The starting design was a helical minibinder of 86 residues, modelled against a glycine reductase complex protein from Vescimonas, whose sequence here may represent a single domain.

Target: MYLIVTNNPMAAKEFAGQGEVRLYPEDTYREILVRARDLVYIGHRLCNHPLYGSLRPHETPYRTVVLSDRPQTPDEEECLIMSEAITRIDTFTPPDRAKMPQRILEDYQMIDCSLVRNTFAF

Starting design: SNFFSKKELKFLEEAKDIFENSPGLTFAEKLEEIKKRAKKVEPEAIMKLLSEYVEDGRLAGLLEIIAPESMSKEDFDYYFKKYILN

A model of the two together, with the target as the first chain:
């Protein structure tokens, strides 16, 4: 079972069977990464790389981070991955979700789900 | 930066066309059609295109889905570091 932190309502619906979903639909992409970082800092394992679905983080408004459902000893390498991801996205201007057509928002939601889906293999 | 062959640029044009001009296809069907064309280019080319040539973030997202399926994990990690993290 997993802990899933997302601002993507499509991901929250699709992955509800995989564990606890924490949906923050008004969070920015960055706010999701900060929430995930804080969980990794207290020992949740990082199950997907925060940048694989965000080679262009300034273009998508959505992020889904998959974590272990229970904290263990914090992993220094995973802590660094999260801090570096946030530093990288801070070099860009975030997209303004309010100015994006619903069709484009739905495309980005589907892309986010597709990038995350393979995380849930055995 | 990087130069691209005519074959690599043709792949990008086909991917754009499938993505933008196939209203009868679902997202999953578009992804599968683009995957078929992706098999005709070297795996490295997908990462190069992502780094320099793809302006539409949604198309970039589709290529990000395809890239790890088109190569070994070792190759993906190598090219990701080479083209994306640098």
């Amino acid at each position: 079972m997993y802990l899933i932190v997302t601002n993507n309502p499509m991901a929250a619906k699709e992955f509800a069977g995989q564990g606890e979903v924490r949906l923050y639909p008004e969070d920015t992409y960055r706010e999701i990464l900060v929430r995930a970082r804080d969980l990794v800092y207290i020992g949740h394992r990082l199950c997907n790389h925060p940048l694989y679905g965000s080679l262009r983080p300034h273009e998508t408004p959505y992020r889904t981070v998959v974590l272990s459902d229970r904290p263990q000893t914090p992993d220094e390498e995973e802590c660094l991955i999260m801090s570096e991801a946030i530093t990288r996205i801070d070099t860009f201007t975030p997209p303004d979700r309010a100015k994006m057509p619903q069709r484009i928002l739905e495309d980005y939601q589907m892309i986010d789900c597709s990038l995350v889906r393979n995380t849930f293999a055995f | 930066s990087n130069f691209f062959s005519k074959k690599e640029l043709k792949f990008l044009e086909e991917a754009k066309d499938i993505f933008e001009n196939s209203p009868g296809l679902t997202f999953a069907e578009k992804l599968e059609e683009i995957k078929k064309r992706a098999k005709k280019v070297e795996p490295e080319a997908i990462m190069k295109l992502l780094s320099e040539y793809v302006e539409d973030g949604r198309l970039a997202g589709l290529l990000e889905i395809i890239a790890p399926e088109s190569m070994s994990k070792e190759d993906f990690d190598y090219y990701f570091k080479k083209y994306i993290l640098n």

The binder lay across a helical face of the target and a neighboring loop. On the helical face, binder F27 packed against M110 and I111, binder I65 against I111, S114 and L115, and binder R58 formed a salt bridge with D107. At the loop, binder L50, E64, F80 and I84 gathered around target L55, while binder F76 and D77 met target Y52. All structures were computed rather than measured, as was every verdict on whether a change strengthened, weakened or preserved binding.

Predicted affinity for G57A with I84V was compromised. In the parent, meaning the best design so far, the backbone of G57 in helix 4 hydrogen-bonded to target E59, and I84 in helix 5 packed against target L55. The variant could not be placed reliably. An added methyl group may have crowded the approach to E59, or the shorter valine may have loosened the packing.

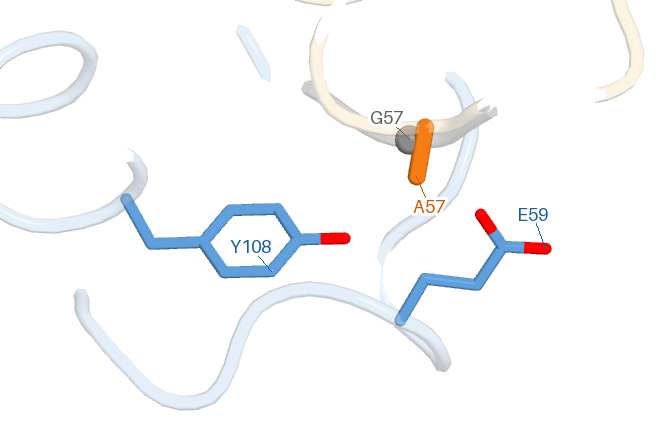
G57A is shown with target E59 and Y108, with the old side chain gray, the new one orange and the target's residues blue. These views use one predicted model apiece and draw its polar contacts as dashes; the discussion ignores those that don't recur across predictions.

For the R58K and I84E variant, the interface was predicted to bind worse, and no dependable pose emerged. Besides pairing with target D107, R58 had lain against I104, Y108 and I111. Lysine keeps the charge but lacks arginine's broad, flat tip, while glutamate brought a charge to the position beside hydrophobic target L55. Either could have been costly.

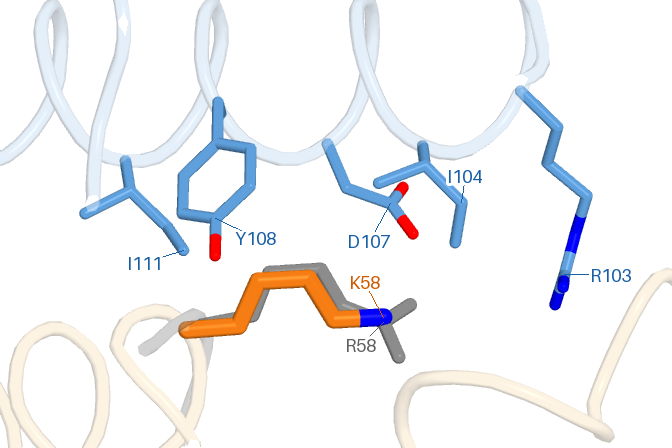
R58K is shown with target R103, I104, D107, Y108 and I111.

The outcome of F27L was a predicted gain in binding, and this design became the parent. Leucine at this helix 2 position kept the phenylalanine's contacts with target M110 and I111 and also packed against D107. A compact, branched side chain seemed to fit this patch of the target helix better than a rigid ring.

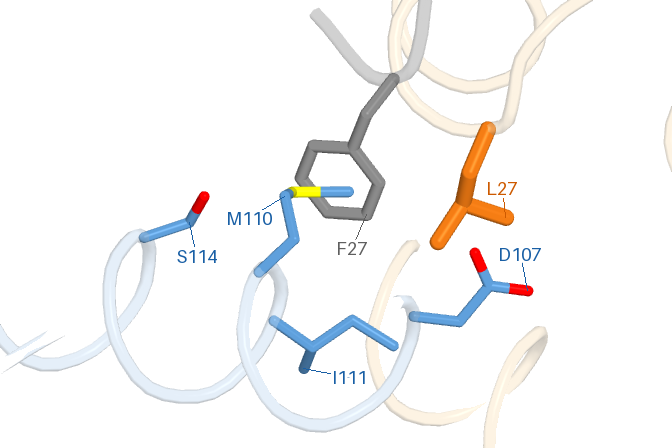
F27L is shown with target D107, M110, I111 and S114.

Computed affinity for D56E with L62S fell sharply, and the binder's placement became uncertain. Loop residue D56 had only grazed target E59, and L62 in helix 4 had only grazed M110 and I111, so the contacts explained little. Glutamate may have brought like charges closer, or serine may have removed hydrophobic support from within the binder.

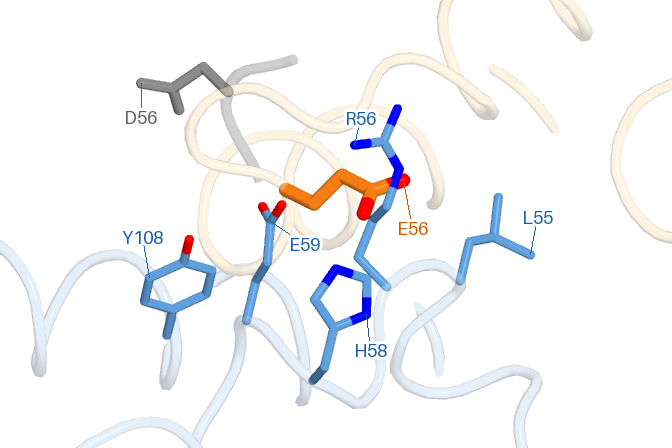
D56E is shown with target L55, R56, H58, E59 and Y108, with the variant laid onto the parent's pose.

With R58W and L85I, the interface was expected to bind far worse, and the model settled on no convincing arrangement. In this parent, R58 made its salt bridge to target D107 and a backbone hydrogen bond to Y108, while L85 in helix 5 rested on target H49. Tryptophan offers bulk but no charge to pair with D107, a plausible cost that could not be separated from the change of branching at 85.

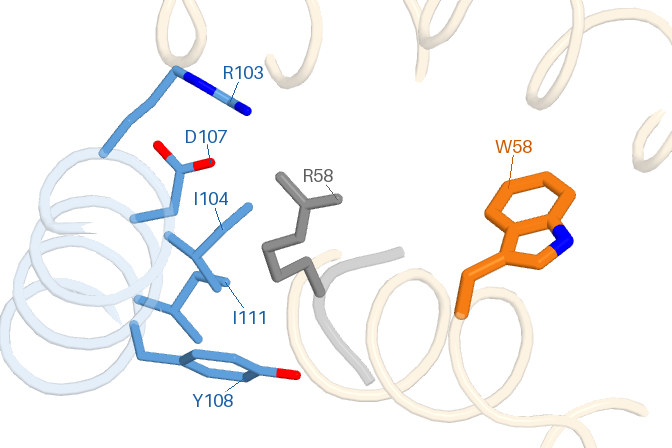
R58W is shown with target R103, I104, D107, Y108 and I111, with the variant laid onto the parent's pose.

L27R with D77V resulted in a large predicted loss of binding, with no trustworthy pose. Although arginine might in principle pair with target D107, it put a charge where L27 had covered the nonpolar M110 and I111. In helix 5, D77 only brushed target Y52 in this parent, but valine could not hydrogen-bond there and is a poor helix former.

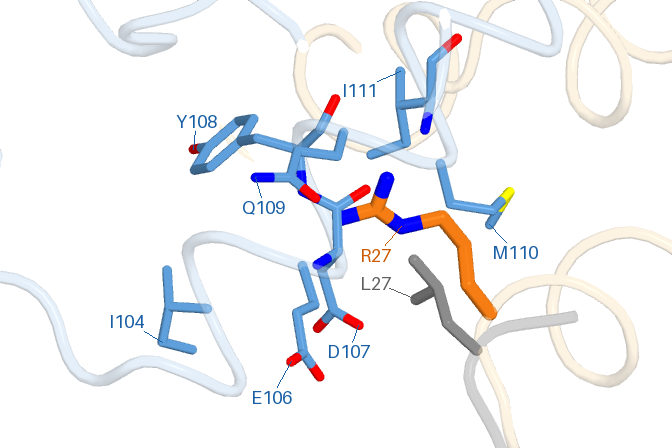
L27R is shown with target I104, E106, D107, Y108, Q109, M110 and I111, with the variant laid onto the parent's pose.

Predicted affinity for P68Q with I84V was greatly improved, and both substitutions passed into the new parent. P68 in helix 4 had scarcely reached target N118. Glutamine packed against L115 and N118 and hydrogen-bonded to both, using the backbone of L115. V84 kept the isoleucine's packing on target L55 and its backbone hydrogen bond to R88, while binder E64 lost its contacts with L55. The glutamine's reach and polar tip offered a reasonable explanation, though neither substitution was tested alone.

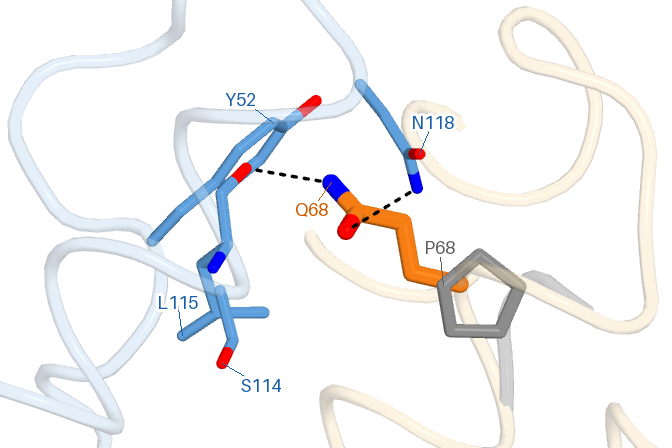
P68Q is shown with target Y52, S114, L115 and N118.

For the L50Q and S51A variant, the modelled interface bound about as well as before, and the parent was retained. Both positions lay in helix 3. Q50 still packed against target L55 and added a backbone hydrogen bond to R56, while binder residue 51 traded a glancing contact with L55 for one with R56. Glutamine's methylene groups may have stood in adequately for leucine.

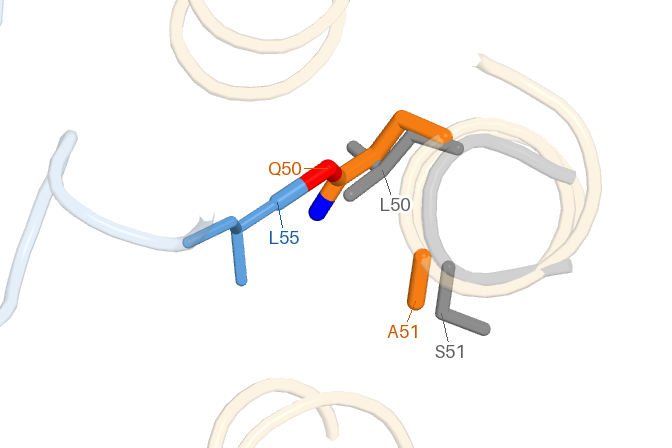
L50Q and S51A are shown with target L55.

The outcome of L27M was a predicted loss of binding. Methionine still met target D107 and M110 but no longer packed on I111. Elsewhere, binder L62 moved against I111 and binder E64 regained its bond to the L55 backbone, but Q68 lost its bond to the target L115 backbone and L85 left target H49. Hydrophobicity alone appeared insufficient at 27, where leucine's branched shape probably mattered.

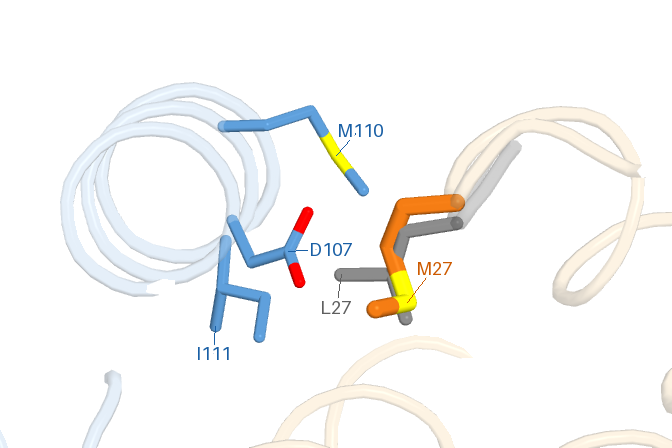
L27M is shown with target D107, M110 and I111.

Computed affinity for R58A with I65R was severely compromised, and no reliable complex was obtained. Both substitutions fell on the face of helix 4 that met the target helix. Alanine could neither pair with target D107 nor span I104, Y108 and I111, and arginine introduced a charge where I65 had nestled against I111, S114 and L115. Their separate costs remained unknown.

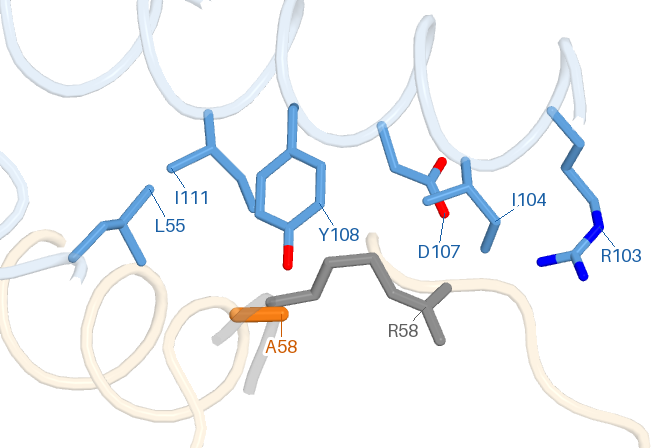
R58A is shown with target L55, R103, I104, D107, Y108 and I111.

For the E64W and I65Y variant, the interface was predicted to bind much worse, with its geometry left unresolved. E64 had bridged the two parts of the site, hydrogen-bonding to the backbone of target G53 and packing on L115 beside binder I65. Adjacent aromatic rings may have been too bulky for this junction, and the glutamate's hydrogen-bond acceptor was gone.

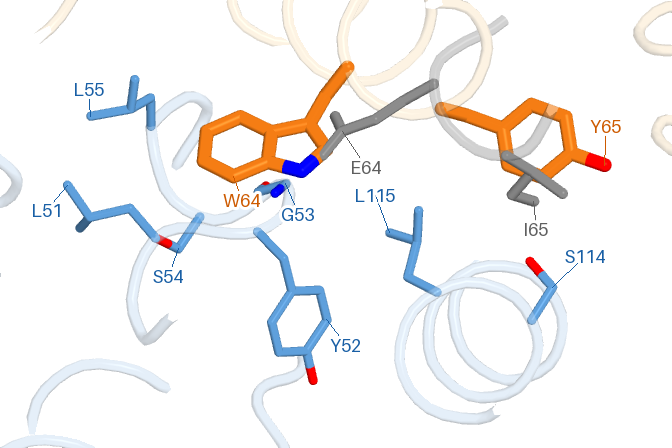
E64W and I65Y are shown with target L51, Y52, G53, S54, L55, S114 and L115.

V84W led to a loss of modelled binding. Tryptophan kept the valine's packing on target L55 and its backbone hydrogen bond to R88. Binder M47 and F80 also came against L55, but binder E64 shifted onto target S54 and lost its bond to the G53 backbone. The large ring may have disturbed how the loop was held, and the extra packing evidently did not compensate.

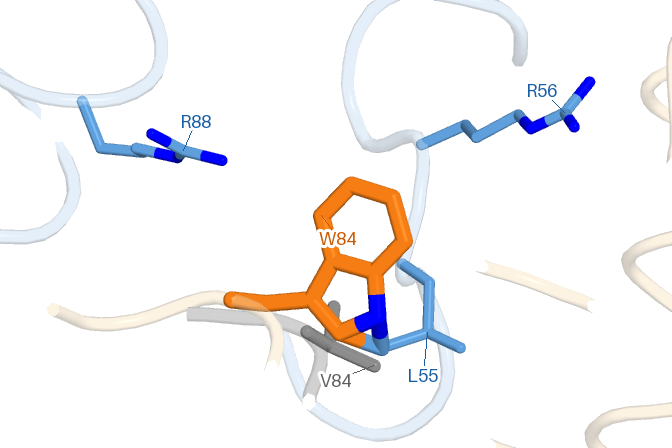
V84W is shown with target L55, R56 and R88.

Predicted affinity for G57P with Q68P dropped steeply. P57 packed against target E59 and Y108, but the backbone hydrogen bond to E59 vanished, as expected of a residue with no amide hydrogen. P68 gave up the glutamine's bonds to target L115 and N118, and binder E64 slid from G53 and L115 toward S54 and L55. Lost hydrogen bonds at either end of helix 4 could have contributed.

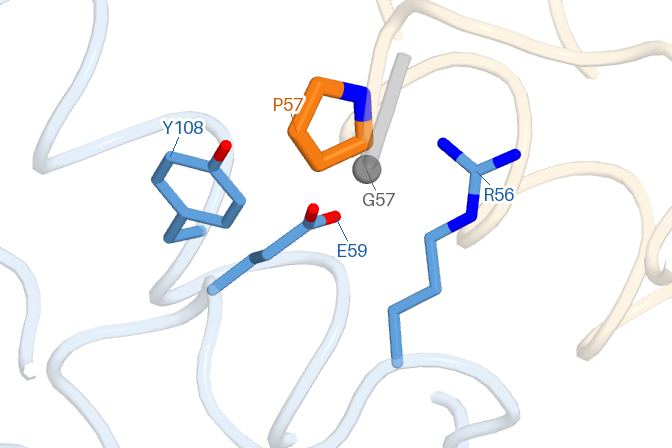
G57P is shown with target R56, E59 and Y108.

With I65Q and F80L, the interface was expected to bind far more weakly. Q65 gained a hydrogen bond to target S114 and stayed against L115, but lost the isoleucine's contact with I111. In helix 5, L80 kept target Y52 but no longer reached L51, and binder Q68 also lost its bond to the L115 backbone. The new polar contact seemed a poor exchange for hydrophobic packing on both parts of the site.

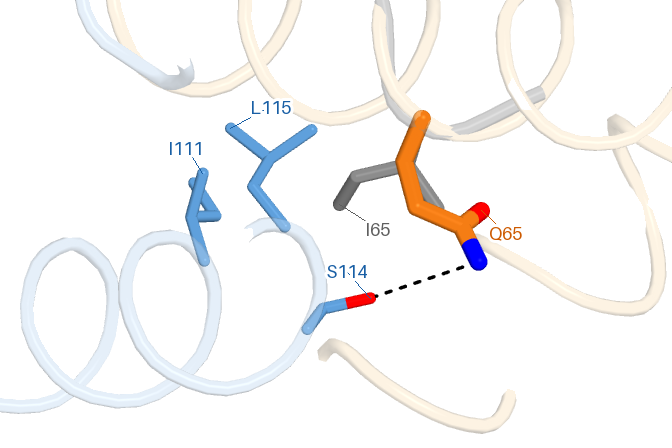
I65Q is shown with target I111, S114 and L115.

The outcome of L62P was a large predicted loss of binding, and the binder could not be positioned with confidence. L62 had made only marginal contact with target M110 and I111, so the damage was probably structural. Proline in the middle of helix 4 would be likely to distort the segment carrying R58, E64 and I65.

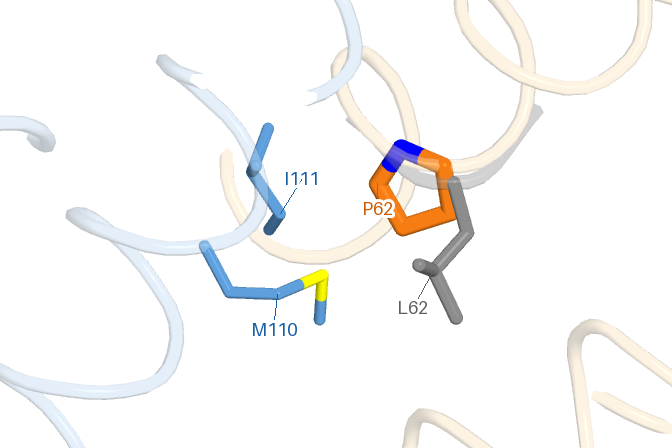
L62P is shown with target M110 and I111.

Computed affinity for L27E with F80V was badly compromised, leaving no credible pose. Glutamate put a negative charge where leucine had packed against target D107, M110 and I111, inviting repulsion from the aspartate and a poor match with the other two. Valine was probably too short to replace F80 against target L51 and Y52, so both substitutions were suspect.

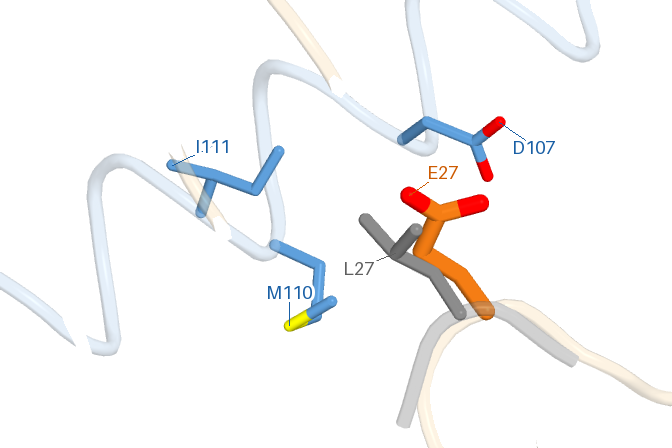
L27E is shown with target D107, M110 and I111.

For the E64R and E69M variant, the interface was predicted to bind far worse, and its arrangement was uncertain. Arginine reversed the charge at 64 and could not accept a backbone hydrogen bond from target G53 as glutamate could. E69, farther along helix 4, had hardly touched target N118, so the contacts said little about the methionine's share.

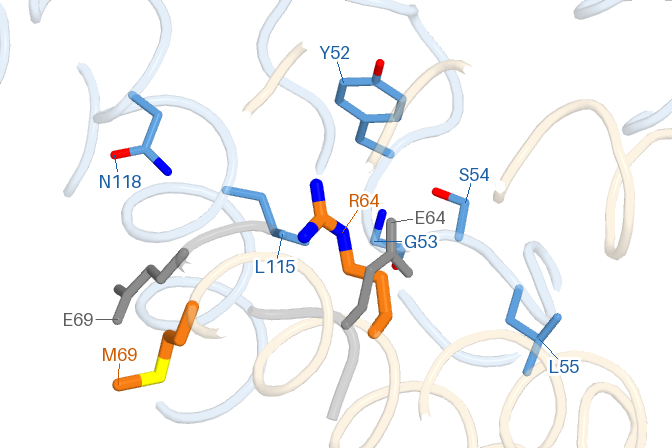
E64R and E69M are shown with target Y52, G53, S54, L55, L115 and N118, with the variant laid onto the parent's pose.

G61A with F76W produced a large loss of modelled binding. A61 in helix 4 packed on target I111, which glycine had only skimmed, and W76 in helix 5 lay against target G53, whereas phenylalanine had packed on Y52. Binder L50, A60 and E64 found new contacts with target R56 or S54, but G57 lost its bond to E59 and E64 left G53 and L115. Added bulk at either position may have nudged the binder out of register.

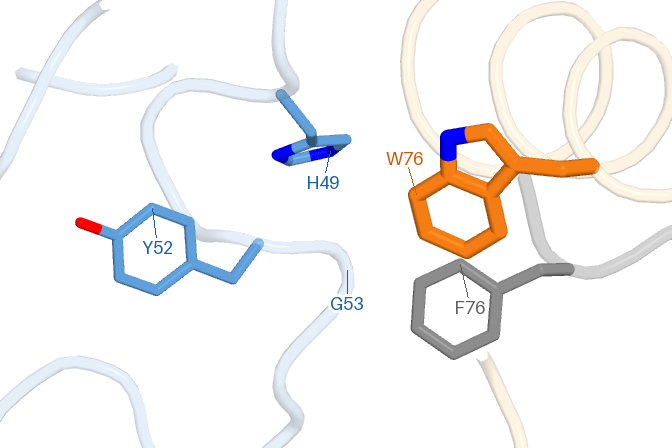
F76W is shown with target H49, Y52 and G53.

The best design overall carried F27L, P68Q and I84V. It had a confidently modelled interface and was predicted to bind far better than the starting design.

Final design: SNFFSKKELKFLEEAKDIFENSPGLTLAEKLEEIKKRAKKVEPEAIMKLLSEYVEDGRLAGLLEIIAQESMSKEDFDYYFKKYVLN

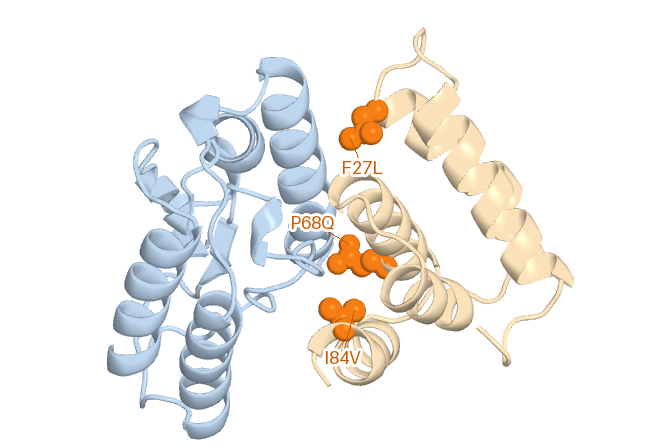
The whole final complex is shown with the target pale blue, the binder pale orange and the side chains that differ from the start as orange spheres.

Against the target's helical face, the predictions favored leucine at binder position 27, covering D107, M110 and I111, over phenylalanine or methionine. The best models also had arginine at 58 to pair with D107, a branched hydrophobic residue at 65 against I111 and L115, and glutamine at 68 to hydrogen-bond with L115 and N118. At the target loop, they had glutamate at binder position 64 for the G53 backbone, phenylalanines at 76 and 80 around Y52, and a modest aliphatic residue at 84 against L55. Binder positions 50 and 51 appeared more forgiving.

The predictions argued most directly against proline at 62 and tryptophan at 84. Evidence from paired substitutions, which was less certain, also discouraged charges at 27 or 65, replacing R58 or E64, and enlarging G57 or G61. Extra contacts did not by themselves improve predicted binding, and the favored design was one whose side chains fitted closely enough to hold the target's helix and loop together.